Engineer: The site on this DUF3263 domain-containing protein from Actinomycetota mixes greasy tryptophans with charged side chains, many of them basic. A nanobody has to cover the rings while accommodating the charges.

The target is: MVSVDDPATEASDLADREQRILAFERQWWKLEGSKEQAIRNEFGFSPTRYYQLLNGLVDRPEALAYDPMTVKRLRRLRANRRRQRTARQLGIQL

The starting nanobody is: QVQLQESGGGLVEAGGSLRLSCLGSGLISNFFEVGWFRQAPGKEREFVASIYISGGSTNYADSVKGRFTISRDNAKNTVYLQMSSLKPEDTAVYYCAGVTLDDEKVWGQGTQVTVSS

Computed backbone of the complex, before any changes:
Amino acid sequence: MVSVDDPATEASDLADREQRILAFERQWWKLEGSKEQAIRNEFGFSPTRYYQLLNGLVDRPEALAYDPMTVKRLRRLRANRRRQRTARQLGIQL
Amino acid sequence: QVQLQESGGGLVEAGGSLRLSCLGSGLISNFFEVGWFRQAPGKEREFVASIYISGGSTNYADSVKGRFTISRDNAKNTVYLQMSSLKPEDTAVYYCAGVTLDDEKVWGQGTQVTVSS
């Protein structure tokens, strides 16, 4: 099915769920309990599915335009975690 | 590894003022956001106020707007909560907490505030 919902004059759009994911990344730490429980409470799906969606969302230019501070923070966090994982596999102390 | 430590709690009369301090063991610039929470006996912990460390934007619970002011002093590694027009219902243990740039949530141990009528 071909999508025809992209208006020529508008910038990138984020779906409502994607906007809610970014809002959640701003506010989850204020909730009592674990992030994983808050994900289940807010979205109703597993943390594994949540992080798959988040990882894809963080790479999109539309997400950066929508919430640049949150997206830049999340990109830095992901890069740092990847660097730590690589160093551990290679036996390098960071 | 950053830790947060509250101070400034105590007993104060209704209508009075009190300033809480939250001192970071490391640079508070390592935090994305720092805030204050409180828990009265038998109640759930509730959000009070928060501040974005980089930009300085603030958020307040409705119950404290106009009476409490959150601020930061990055040079002193400290976040403050200025409480004014205190009411007995403000009696609680007040906790400082934050989320770091590495997505780590950090909580302080709490400081008791008691507002007498």

Analyst: Structures and outcomes here are all computed, with each effect drawn from comparing predicted interfaces, so nothing is measured. Numbering runs sequentially along each chain, without an antibody scheme.

Engineer: In CDR3, binder Asp103 forms salt bridges with target Lys35 and Arg73, touches Trp28 and Leu77, and sits near Glu25. Characterise changing aspartate 103 to phenylalanine.

Analyst: Unfavourable: predicted binding suffers, and the starting design remains the incumbent. The variant has no reliable placement, perhaps because a bulky neutral ring cannot pair with those basic residues.

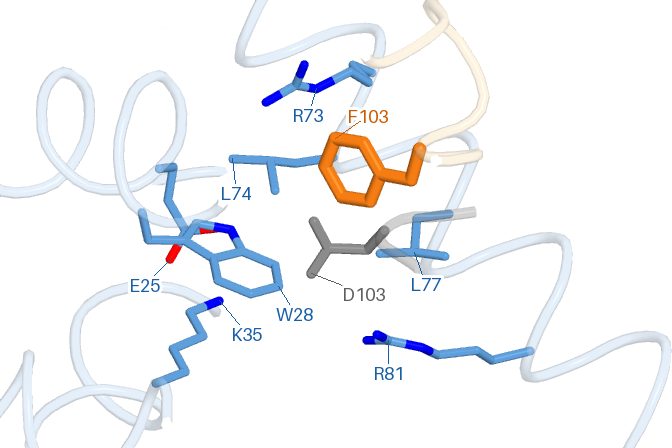
Aspartate 103 to phenylalanine near target Trp28, Lys35 and Arg73, with the old side chain gray, the new orange and target residues blue. In every panel, a dashed line is a polar contact in that particular model; the discussion ignores those that don't recur across predictions.

Engineer: In CDR1, binder Asn30 has no consistent partner, while Phe32 rests on target Met69 and Arg73. With asparagine 30 to arginine plus phenylalanine 32 to glutamine, is binding tightened or loosened?

Analyst: Tightened, by the look of the prediction, so both carry forward. Binder Arg30 finds no lasting contact, while Gln32 lies against target Arg73 and hydrogen-bonds to it. That bond may help, but this variant cannot separate the substitutions.

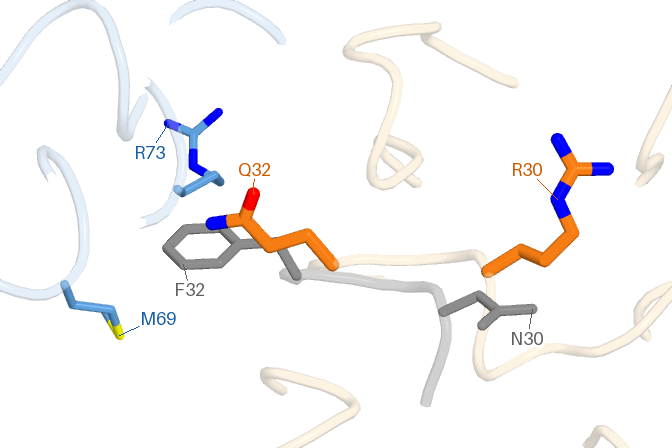
Phenylalanine 32 to glutamine and asparagine 30 to arginine, with target Met69 and Arg73.

Engineer: Binder Ala97, in CDR3, only grazes target Trp29. Is alanine 97 to methionine better, worse or a tie?

Analyst: Better, as modelled, and it joins the incumbent. Methionine packs against target Trp29, plausibly filling space alanine leaves empty. The nanobody also repositions: its Ser50 reaches target Trp29, its Gln32 packing moves from Arg73 to Leu77, and its Tyr52 moves from Met69 to Arg73. Binder Asp103 loses its salt bridge to target Arg73.

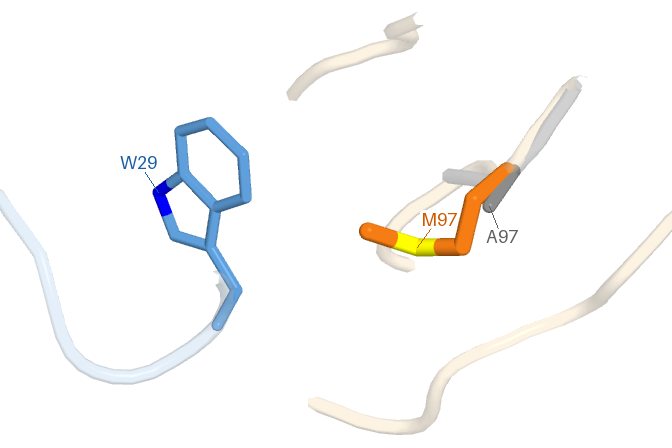
Alanine 97 to methionine beside target Trp29, with the old binder laid onto the new pose.

Engineer: In CDR3, binder Leu101 touches target Leu77, and its backbone hydrogen-bonds to Arg81. Binder Lys105 lies on target Trp28 and Trp29, hydrogen-bonding to the backbone of Trp29, Leu31 and Gly33. What is the verdict on leucine 101 to arginine with lysine 105 to arginine?

Analyst: Strongly unfavourable; predicted binding drops sharply, with no dependable pose. Binder Arg101 might repel target Arg81, or Arg105 might misfit the backbone site that holds lysine's compact amine. Either could be responsible.

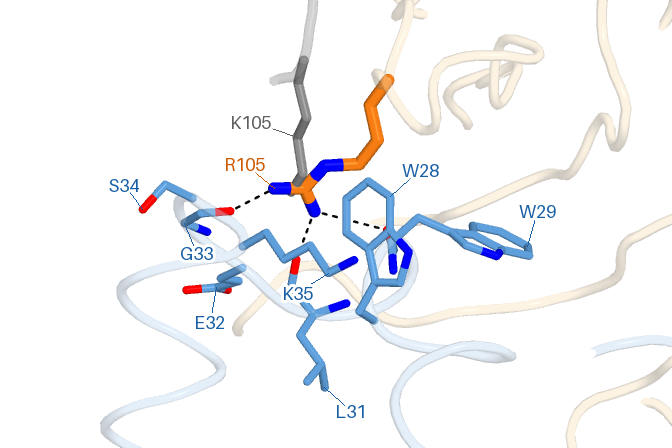
Lysine 105 to arginine near target Trp28, Trp29, Leu31 and Gly33.

Engineer: Binder Gln32 now rests on target Leu77. Does glutamine 32 to phenylalanine strengthen or weaken the complex?

Analyst: It weakens the modelled complex, so glutamine stays. Phenylalanine also touches target Leu77, leaving the loss unexplained by contacts. This reversal does suggest that glutamine contributes to the earlier paired gain.

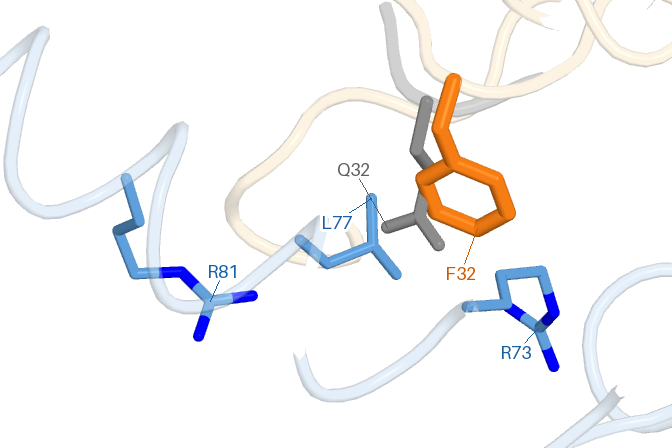
Glutamine 32 to phenylalanine near target Arg73, Leu77 and Arg81.

Engineer: Binder Val99, in CDR3, sits against target Trp28 and Trp29. What is the effect of valine 99 to phenylalanine?

Analyst: Unfavourable: predicted binding suffers badly. The ring touches both tryptophans, but its bulk seems to displace the nanobody. Binder Asp103 regains target Arg73 and Leu77, while binder Gln32 leaves Leu77, Phe47 leaves Trp29, and Glu33 loses its hydrogen bond to Trp29.

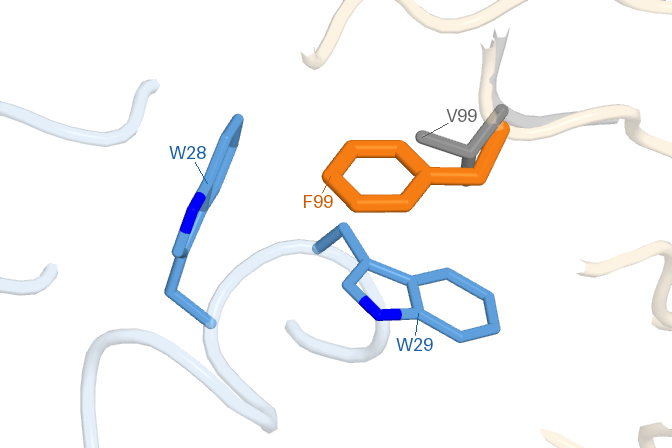
Valine 99 to phenylalanine beside target Trp28 and Trp29, with the old binder laid onto the new pose.

Engineer: In CDR1, binder Glu33 packs against target Trp29 and hydrogen-bonds to it. Does glutamate 33 to leucine tighten or loosen binding?

Analyst: It tightens it greatly in the prediction, giving a new incumbent. Leucine keeps the packing without the hydrogen bond. Burying a carboxylate against the ring probably costs more in lost hydration than that bond repays.

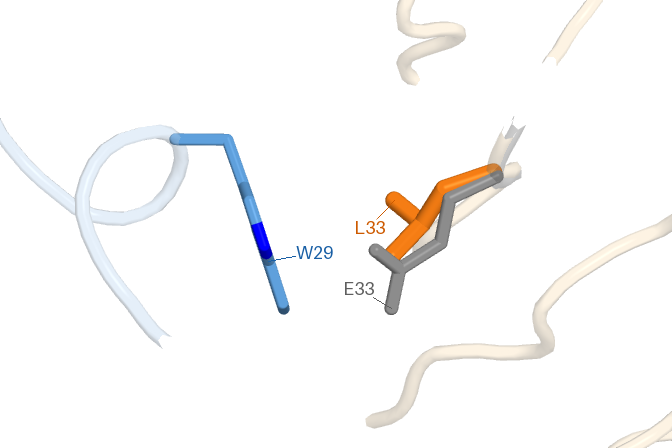
Glutamate 33 to leucine beside target Trp29.

Engineer: Binder Leu101 now touches target Leu77, Asn80 and Gln84, keeping its backbone bond to Arg81, and binder Lys105 holds the same tryptophans and backbone. How would you tag leucine 101 to tyrosine with lysine 105 to tryptophan?

Analyst: Far worse, by prediction, with no credible pose. As with the arginines, larger side chains may not fit, and tryptophan lacks lysine's amine. Neither substitution can be blamed individually.

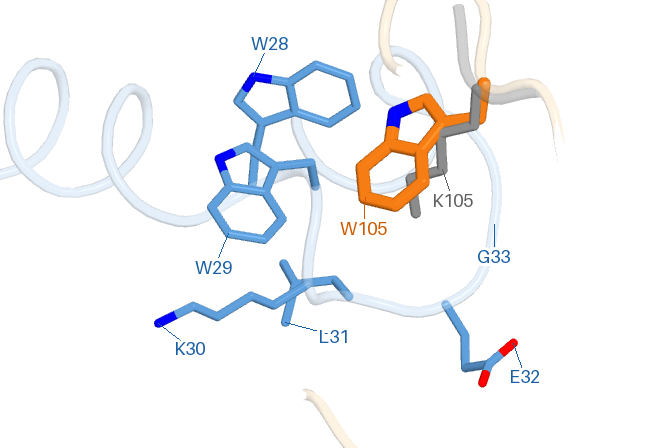
Lysine 105 to tryptophan near target Trp28, Trp29, Leu31 and Gly33, with the variant laid onto the earlier pose.

Engineer: Binder Asp103 now packs against target Trp28 and Lys35, forms salt bridges with Lys35 and Arg81, and hydrogen-bonds to Tyr51. Your verdict on aspartate 103 to methionine?

Analyst: Unfavourable; computed binding goes down. Methionine touches target Trp28, Lys35 and Leu77, while binder Leu101 loses Leu77. The packing apparently cannot replace the polar bonds.

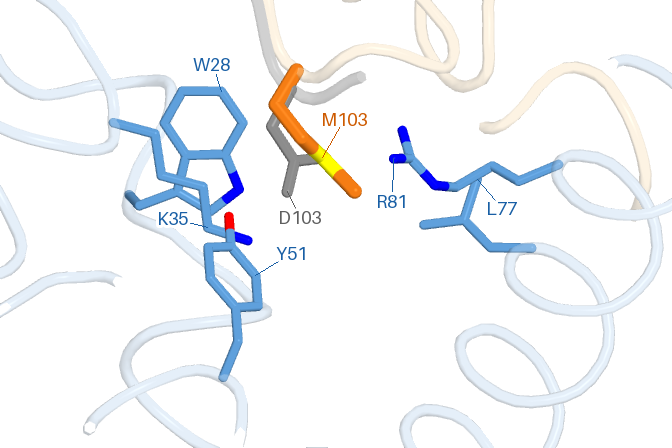
Aspartate 103 to methionine near target Trp28, Lys35, Tyr51, Leu77 and Arg81.

Engineer: Binder Ser57, in CDR2, brushes target Met69. Does serine 57 to arginine strengthen or weaken the complex?

Analyst: Neither, as modelled, so serine stays. Arginine packs against target Met69 but approaches Arg73, and repulsion may cancel the benefit.

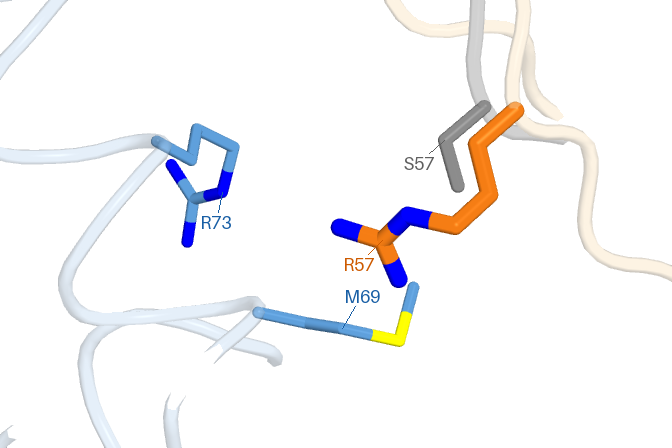
Serine 57 to arginine near target Met69 and Arg73.

Engineer: Binder Ser54, also in CDR2, skims target Arg76 and Asn80. Characterise serine 54 to aspartate.

Analyst: Neutral: predicted binding is essentially unaltered, and the incumbent stands. A salt bridge to target Arg76 forms, but at the rim, competing water may leave it little value.

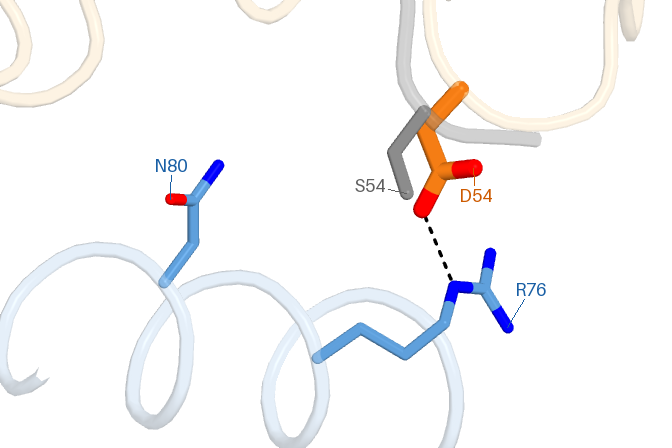
Serine 54 to aspartate near target Arg76 and Asn80.

Engineer: Binder Arg30 lightly brushes target Gln84, Gln93 and Leu94. With arginine 30 to leucine, is binding tighter or looser?

Analyst: Seemingly neither, in the prediction. Leucine only skims target Gln84, so little is apparently gained or lost.

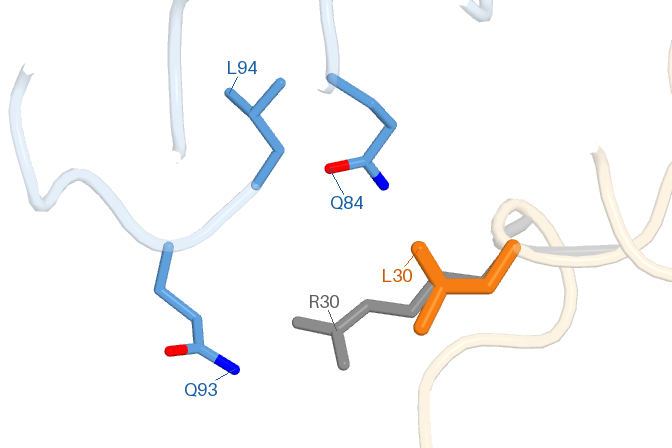
Arginine 30 to leucine near target Gln84, Gln93 and Leu94.

Engineer: Return to binder Asp103, bonded to target Lys35, Arg81 and Tyr51. Is aspartate 103 to glutamate better, worse or a tie?

Analyst: Worse, as computed. Those bonds survive, but the longer acid approaches target Glu25, and binder Leu101 loses target Leu77. Length appears to matter as well as charge.

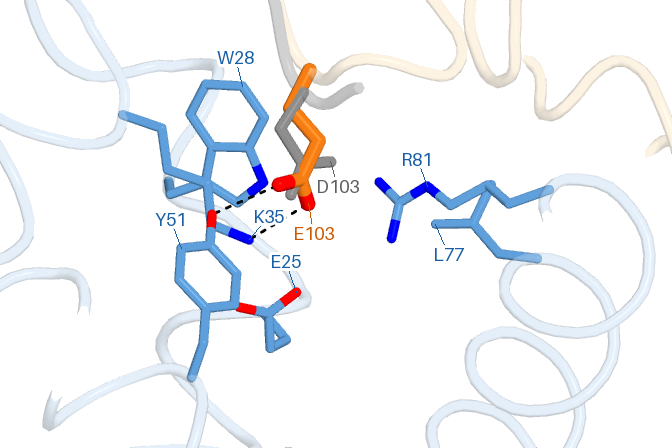
Aspartate 103 to glutamate near target Glu25, Lys35, Tyr51 and Arg81.

Engineer: What is the verdict on arginine 30 to serine, given the binder arginine's faint contacts with target Gln84, Gln93 and Leu94?

Analyst: Neutral; predicted binding is flat. Serine makes no persistent contact, suggesting that those touches matter little.

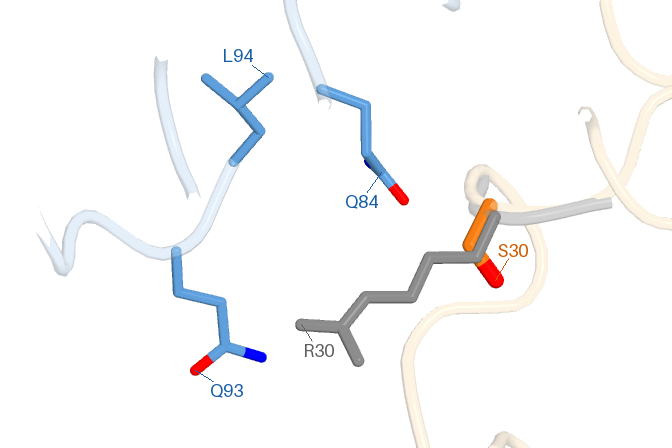
Arginine 30 to serine near target Gln84, Gln93 and Leu94.

Engineer: Binder Leu27, in CDR1, just reaches target Leu94. Does leucine 27 to alanine strengthen or weaken the complex?

Analyst: It does neither in the model. The contact disappears, but is probably too glancing to count.

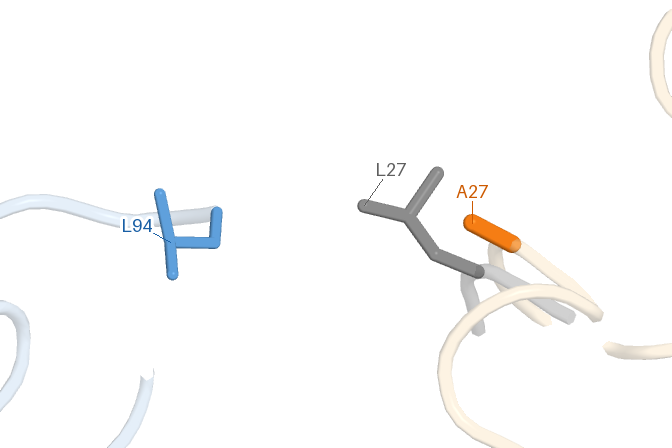
Leucine 27 to alanine near target Leu94.

Engineer: The incumbent keeps Arg30, skimming target Gln84, Gln93 and Leu94. Characterise arginine 30 to alanine.

Analyst: Neutral: expected binding holds level. Alanine grazes target Gln84, and the positive charge looks dispensable.

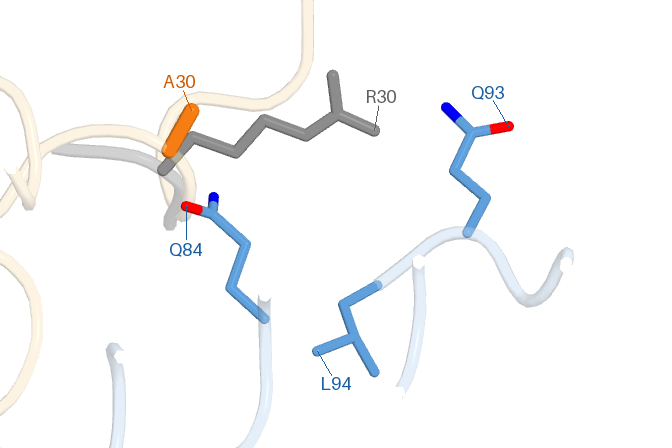
Arginine 30 to alanine near target Gln84, Gln93 and Leu94.

Engineer: Binder Met97 lies on target Trp29, and binder Asp103 bonds to target Lys35, Arg81 and Tyr51. Do methionine 97 to aspartate and aspartate 103 to glutamate together tighten or loosen binding?

Analyst: They loosen it severely, by prediction, leaving no trustworthy pose. Glutamate alone costs less, so placing an acid against target Trp29 probably adds to the damage.

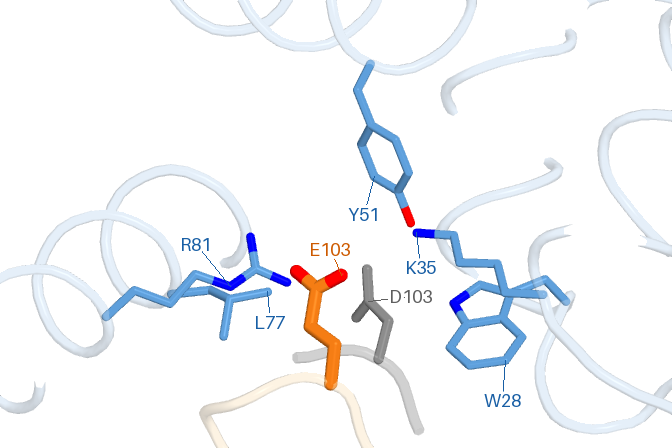
Aspartate 103 to glutamate near target Trp28, Lys35, Tyr51 and Arg81, with the variant laid onto the earlier pose.

Engineer: How would you tag arginine 30 to tyrosine, at the binder position brushing target Gln84, Gln93 and Leu94?

Analyst: A predicted tie. Tyrosine brushes the same residues, apparently finding no surface to settle on.

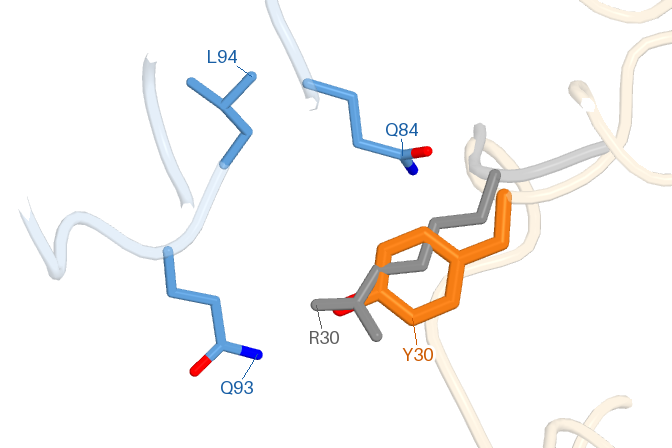
Arginine 30 to tyrosine near target Gln84, Gln93 and Leu94.

Engineer: In CDR2, binder Tyr52 packs against target Arg73 and hydrogen-bonds to it, while binder Asp103 holds target Lys35, Arg81 and Tyr51. Your verdict on tyrosine 52 to isoleucine with aspartate 103 to leucine?

Analyst: Strongly unfavourable; modelled binding falls steeply. Isoleucine scarcely reaches target Arg73, although binder Gln32 gains a hydrogen bond there. Leucine touches target Trp28, Lys35 and Tyr51 without polar bonds. Both losses may contribute, in unknown shares.

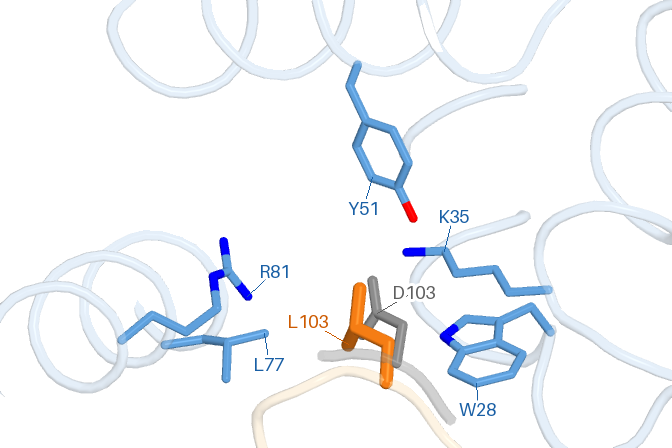
Aspartate 103 to leucine near target Trp28, Lys35, Tyr51 and Arg81.

Engineer: Which design comes out best?

Analyst: The incumbent carrying Arg30, Gln32, Leu33 and Met97. It is predicted to bind far better than the start, with a confidently modelled interface.

Its sequence is: QVQLQESGGGLVEAGGSLRLSCLGSGLISRFQLVGWFRQAPGKEREFVASIYISGGSTNYADSVKGRFTISRDNAKNTVYLQMSSLKPEDTAVYYCMGVTLDDEKVWGQGTQVTVSS

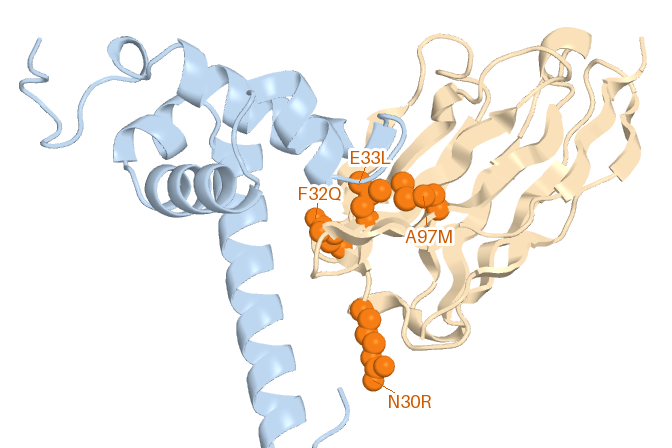
The whole final complex, with the target pale blue, the binder pale orange and side chains that differ from the start as orange spheres.

Engineer: What does this target want from a binder?

Analyst: The predictions favor nonpolar cover for target Trp29: binder Leu33, Met97 and a compact Val99, alongside framework Phe37 and Phe47. They favor a short acid at binder position 103, meeting target Lys35, Arg81 and Tyr51, and glutamine over phenylalanine at binder position 32. Binder Tyr52, Leu101 and Lys105 look worth keeping, though they change only in paired substitutions. Binder positions 27, 30, 54 and 57 appear tolerant and offer no evident gain. The predictions argue against acids pressed onto target Trp29, an aromatic ring at binder position 99, and longer or neutral replacements for binder Asp103.